# Designing a minibinder for an IS801/IS1294 transposase domain

An exposed β-strand edge needs hydrogen-bond partners, while the nonpolar side chains around it need shelter from water. A binder faces both demands at this site on a transposase IS801/IS1294 domain-containing protein from Alphaproteobacteria. All structures and outcomes here come from computation, and none is a laboratory measurement.

Target sequence, possibly one domain of the protein: MPGQACRDWLAARQDELLPVAYFHVVFTLPAEIAAIAFQNKAVMYTILFKAAAETLRTIAADPKHLGAQIGLIAVLHSWGQTLTYHPHLHCIVPGGGISPDGTRWISCRPGLFLPVRVLSCLFRCRFLEELRVAHNAGHLGFFGDLAHLDTFL

Starting binder, 87 residues: MRETIIALFFNNRLFIFFYDGGISIKKLFKLFLVMLRYQILAKNGDDDEEVERLEEEIRELIEELGDVDDEELQELLEAFRRRVRRR

Co-folded model of the target and the binder:
């Protein structure tokens, strides 16, 4: 009975929401990019959130991987242990999502979310593409030690 | 001391807002999972007790979340409240 199976699924997920059903994915910026981000926080943080969300959405939707439409919560931390500016994005992603037709929950296999190397590669491509677009649109400033980088992006 | 920026991705929409410690991230994420479940059942025309139980849980979670500073997220939560209050 569809209604009973759905209720059993929901109850199990509610009991295990925090430790078992969630995956943590961290995206961070190389030092050179972080320097640009420090001078352009609003633009770069928007790019960071969009690139991360689009990467996770795209790979999760691929039938070769999960085949589902996912949601996520992302939290940005901008500092390191010694007050060094080091932005990194923590994504909290449930281990499943909604089928393409919107009628079923699709769960990840236990302990296996999405391949990290695939996520990393696509994230870098997406981020750099968005960075280039923002630079070409004149949305990035380059000041002080960074003034000469304007011509290399 | 430092502000934390949070993003939520739901229904192919990205919401970005500053976190000031007033929102439980766990409760917010739970609300969206429950809301997804509710949308599936309501779309399929299921009239069982599960739909009513989910509606009550959604109302409780929205109440527990309290005020939200992000204007778009606040509108979404209000839309959720309206959808389940009429039942």

The binder's first strand initially pairs with the backbone of target Leu72, Ala74 and Leu76, with its second strand and first helix covering nearby side chains. Each variant is built from, and compared with, the best design so far, called the current lead.

1. Does predicted binding rise after I6L? Yes, it rises. Ile6, on the binder's first strand, only grazes the target, whereas leucine rests against target Val75, perhaps because it branches farther from the backbone. Binder Glu3 and Thr4 also gain hydrogen bonds to target Ser78 and His77, respectively. I6L is carried forward.

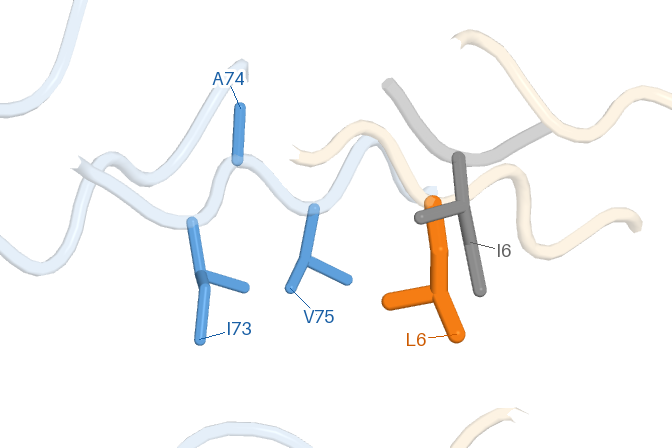
I6L beside target Ile73, Ala74 and Val75, with the old side chain gray, the new one orange and target residues blue. Dashes in these pictures mark polar contacts in a single prediction; a bond that most other predictions lack is treated as absent in the text.

2. Do F9L and L36K together help or hurt predicted binding? They hurt. In the lead, binder Phe9 meets target Ala53, Arg57 and Leu72, and Leu36 on the first helix meets target Leu18 and Ile98. The variant cannot be placed reliably. A charge among nonpolar neighbours may be costly, but neither mutation is tested alone, and both are dropped.

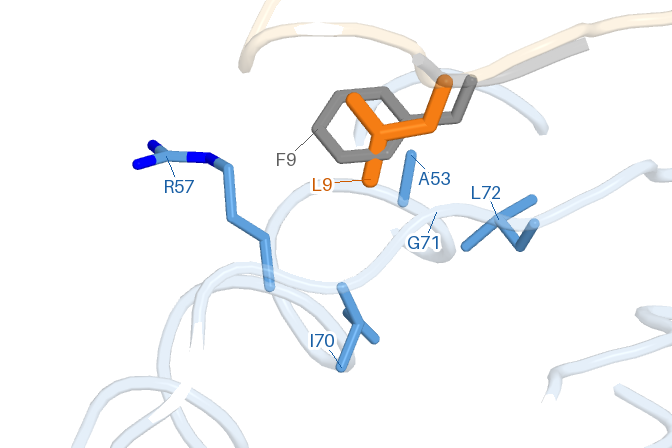
F9L near target Ala53, Arg57 and Ile70 to Leu72.

3. Could you check whether R2L with E3H gives the target a stronger predicted partner? No, a much weaker one. In the binder's opening loop, Arg2 brushes target His77 and Glu3 bonds to Ser78 through the backbone. Histidine could in principle keep that bond, and the variant's pose is uncertain, so the contacts leave the loss unexplained. The lead stands.

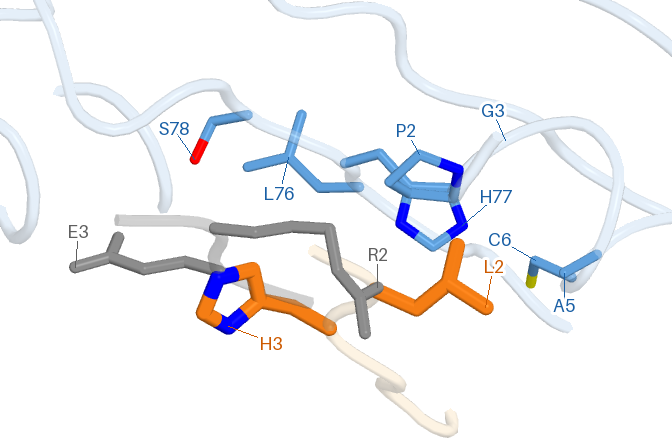
R2L and E3H overlaid on the earlier pose, near target Leu76, His77 and Ser78.

4. Does E3R with N12G favour or disfavour binding in the model? It strongly disfavours binding. Binder Glu3 again gives way, along with Asn12, a loop residue just reaching target Arg57 and Gln69. No dependable pose emerges. Charge reversal or a looser loop could be responsible, and neither mutation is kept.

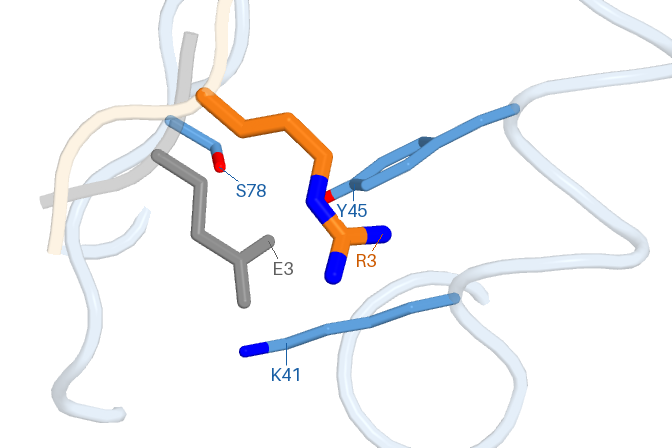
E3R overlaid on the earlier pose, near target Lys41, Tyr45 and Ser78.

5. Does computed binding rise after R37Q? No, it falls. Arg37, on the binder's first helix, lies against target Leu18. Shorter, uncharged glutamine may cover that leucine less well, though the variant's pose is too uncertain to tell. Arg37 stays.

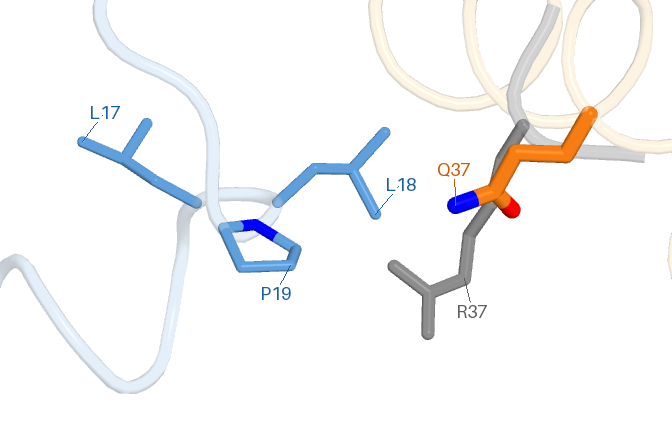
R37Q beside target Leu17, Leu18 and Pro19.

6. Is T4A combined with R37Q predicted to help or hurt? It hurts badly, and the lead is unchanged. Besides altering the binder's contact with target Leu18, this variant removes Thr4, which touches and hydrogen-bonds to target His77. Its placement is unreliable. The drop exceeds that of R37Q alone, suggesting that threonine's hydroxyl or its preference for strands matters in this lead.

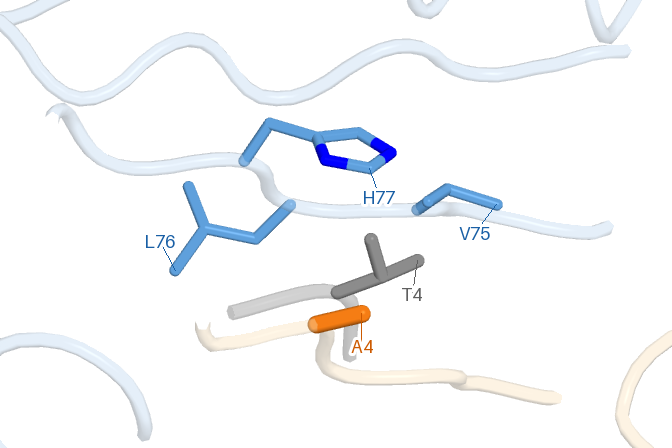
T4A beside target Val75, Leu76 and His77.

7. Could you check whether L6Y makes a stronger partner in the model? Yes, a stronger one. Like leucine, tyrosine sits against target Val75, where its ring may offer broader cover. Binder Met1 picks up target Lys41, Ala42 and Tyr45, and binder Lys26 no longer lies close to the like-charged target Arg13. The hydrogen bonds from binder Glu3 and Thr4 disappear, so they seem dispensable here. L6Y joins the lead.

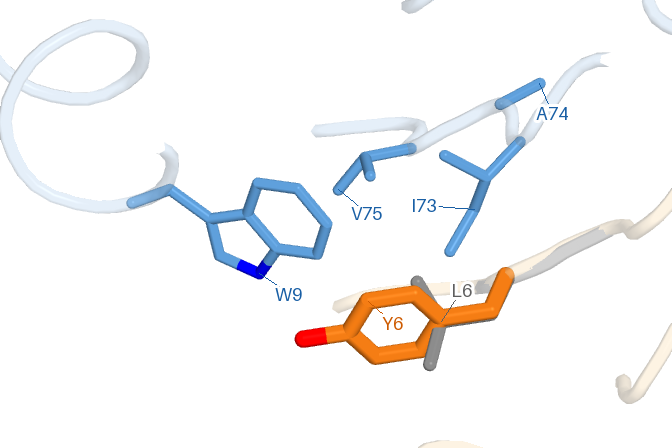
L6Y among target Trp9, Ile73, Ala74 and Val75.

8. Does I16L favour or disfavour predicted binding? It disfavours binding sharply. Ile16, on the binder's second strand, presses against target Thr46 and Phe49, while the leucine variant finds no trustworthy pose. The two residues are isomers, so isoleucine's shape or its greater suitability for strands probably matters. Ile16 is retained.

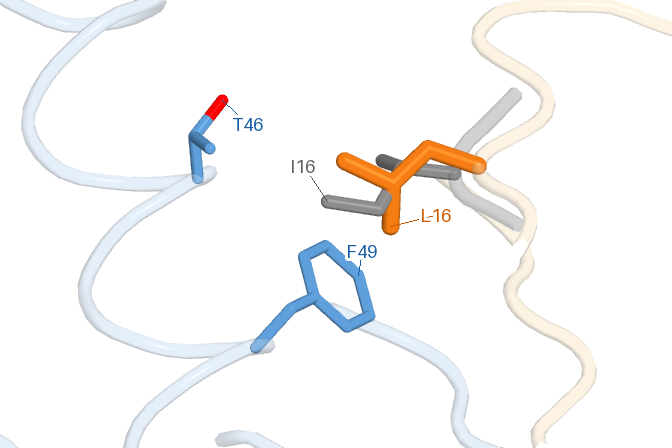
I16L beside target Thr46 and Phe49.

9. Does modelled binding rise after F18T? No, it falls steeply. Phe18, also on the binder's second strand, covers target Ala42, Tyr45 and Thr46, but threonine makes no lasting contact. Binder Met1 loses its contacts too, although Ile25 gains target Ile73. A small polar side chain likely cannot replace the ring's surface, and Phe18 stays.

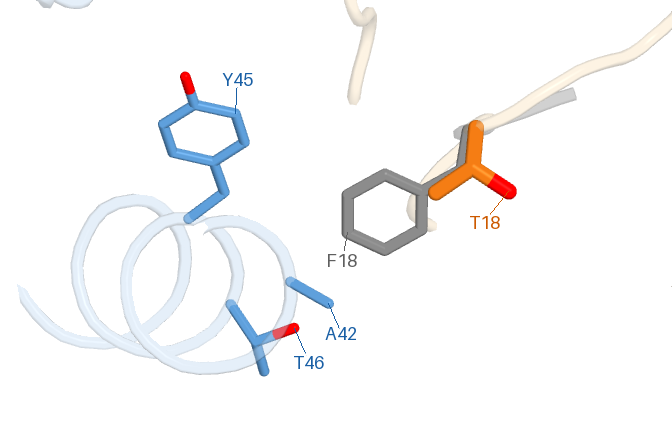
F18T near target Ala42, Tyr45 and Thr46.

10. Do F32L and L36Q, both on the binder's first helix, help or hurt in the prediction? They help. Phe32 has no steady hold on the target, whereas leucine nestles against target Gly71, Leu72, Ile73 and Pro94. Gln36 keeps Leu36's contacts with target Ile98 and Trp105 but gives up Leu18. Binder Lys26, Leu28 and Phe29 gain contacts as Met1 loses its own. The helix appears better seated, though the credit cannot be divided. Both mutations are carried forward.

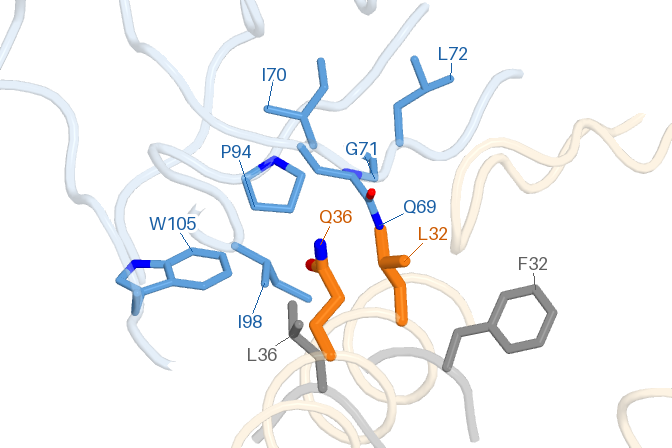
F32L and L36Q near target Gly71, Leu72, Pro94, Ile98 and Trp105.

11. Could you check whether I5R yields a stronger predicted partner? No, a roughly equivalent one. Binder Ile5 touches target Tyr45, Phe49 and Leu76. Arginine keeps only Phe49 and the backbone bond to Leu76, while binder Leu8 gains target Ile73. Preserved strand pairing may explain the tolerance. The lead keeps Ile5.

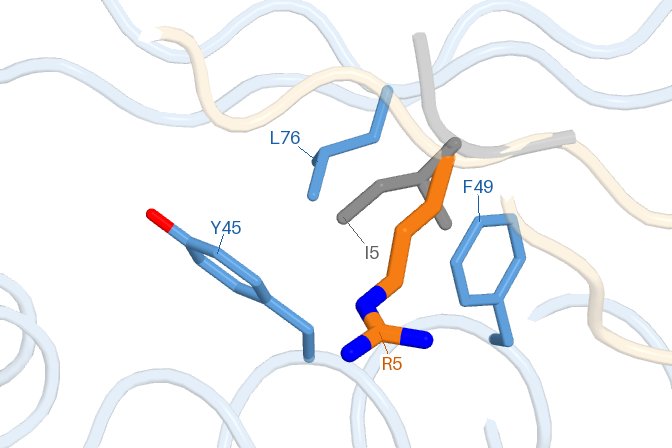
I5R beside target Tyr45, Phe49 and Leu76.

12. Does F29L favour or disfavour computed binding? It does neither. On the binder's first helix, Phe29 meets target Val20, Tyr22, Ile92 and Pro94, while leucine meets Tyr22, Ile73 and Ile92. One set of nonpolar contacts seems to compensate for the other, and Phe29 remains.

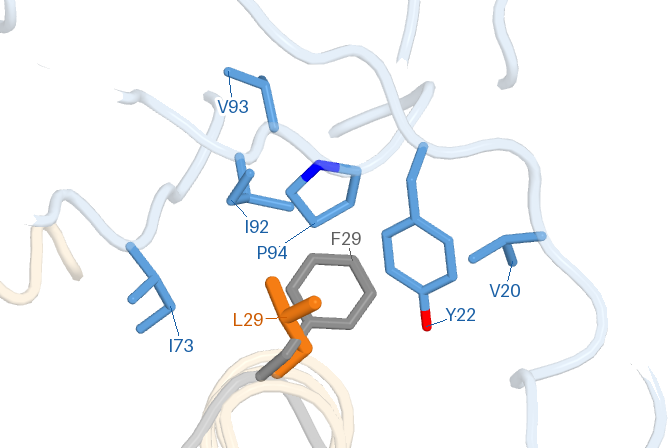
F29L among target Val20, Tyr22, Ile73, Ile92 and Pro94.

13. Does predicted binding rise after I5M with L32D? No, it falls a long way. Methionine preserves binder Ile5's contacts, but aspartate loses Leu32's hold on target Gly71 to Ile73 and Pro94, and the pose shifts. A carboxylate facing this nonpolar patch is the likelier cause, although it is not tested alone. Both mutations are discarded.

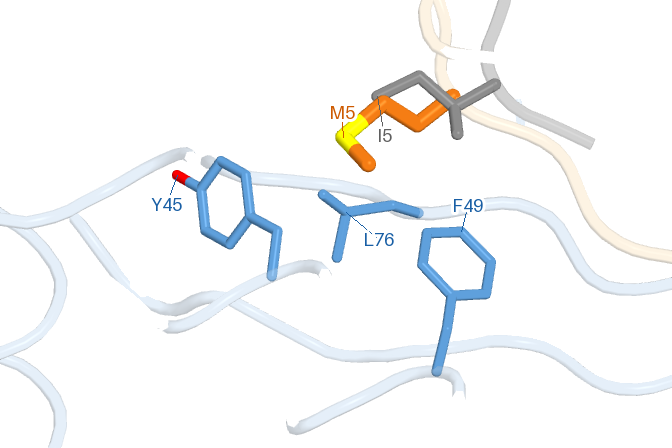
I5M beside target Tyr45, Phe49 and Leu76.

14. Are R2A and Y6F together expected to help or hurt? Neither. Binder position 2 only skims target Trp79 with either side chain, and Phe6 rests on target Val75 as Tyr6 does. This suggests that the tyrosine hydroxyl adds little. The lead is unchanged.

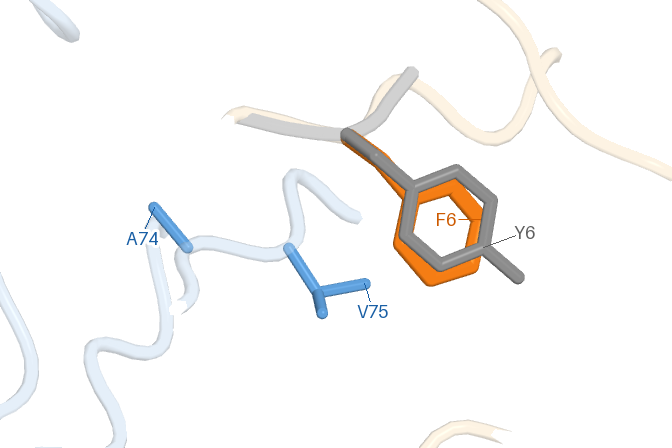
Y6F beside target Ala74 and Val75.

15. Could you check whether F9L with N11G gives a stronger computed partner? Yes, a stronger one. Binder Leu9 keeps target Arg57 and Leu72, including the backbone bond, and trades Ala53 for Ile70 and Gly71. Binder position 11 still only brushes target Gln69, but neighbouring Asn12 gains a backbone hydrogen bond to target Arg57. Glycine may let the loop turn more easily. Since F9L also appears in the weaker second variant, its value may depend on its surroundings. Both mutations enter the lead.

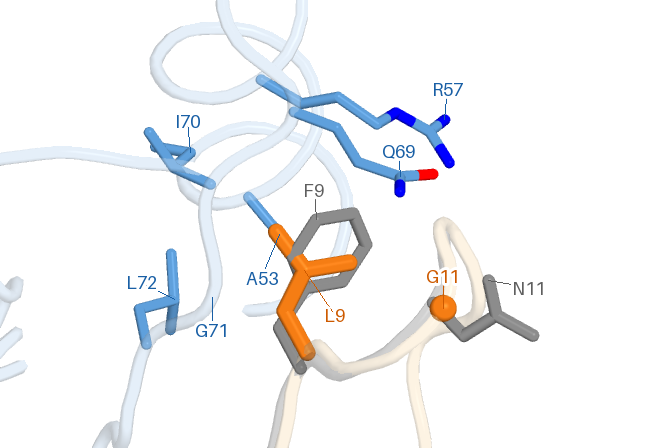
F9L and N11G near target Ala53, Arg57 and Gln69 to Leu72.

16. Does V84G favour or disfavour modelled binding? It disfavours binding. Neither side chain at this position on the binder's third helix holds the target, yet binder Asn12 loses its bond to target Arg57, Leu9 loses Gly71, and Lys26 loses Leu18. Glycine may loosen the helix and disturb the interface indirectly. Val84 stays.

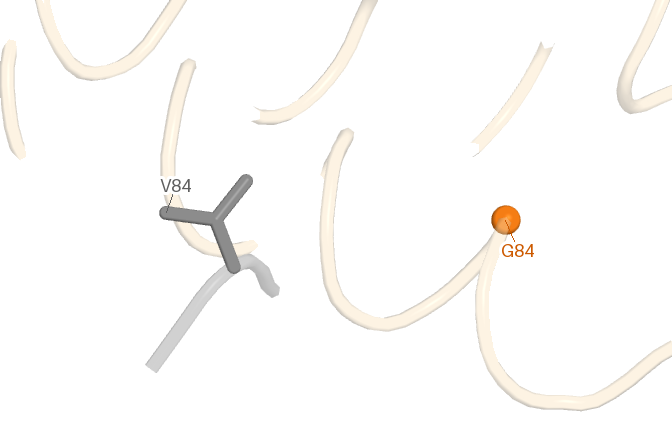
V84G, with the old binder overlaid on the new pose and no target residue close enough to draw.

The best design overall is variant 15, carrying I6Y, F9L, N11G, F32L and L36Q. It is predicted to bind far better than the start, with a confidently modelled interface.

Final sequence: MRETIYALLFGNRLFIFFYDGGISIKKLFKLLLVMQRYQILAKNGDDDEEVERLEEEIRELIEELGDVDDEELQELLEAFRRRVRRR

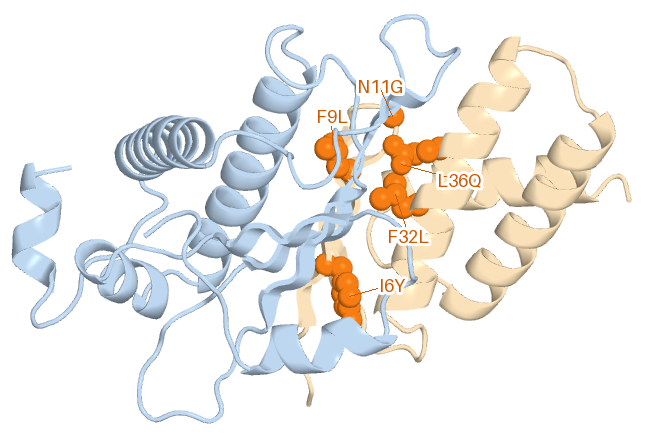
The final complex, with the target pale blue, the binder pale orange and side chains that differ from the start as orange spheres.

The predictions favour a binder whose positions 5, 7 and 9 pair with the backbone of target Leu76, Ala74 and Leu72. They favour an aromatic ring at 6 over target Val75, isoleucine at 16 against target Phe49, and phenylalanine at 18, although its contact is not evident in the final model. Leucine at 9 does well alongside glycine at 11, and position 5 tolerates arginine.

On the binder's first helix, the models favour leucine at 32 against target Ile73 and Pro94, together with glutamine at 36 over target Ile98 and Trp105. Either phenylalanine or leucine serves at 29. The predictions argue against shortening Arg37, against glycine at 84 and, less certainly because the mutations come in pairs, against charge at 32 or 36 and replacing Glu3 or Thr4.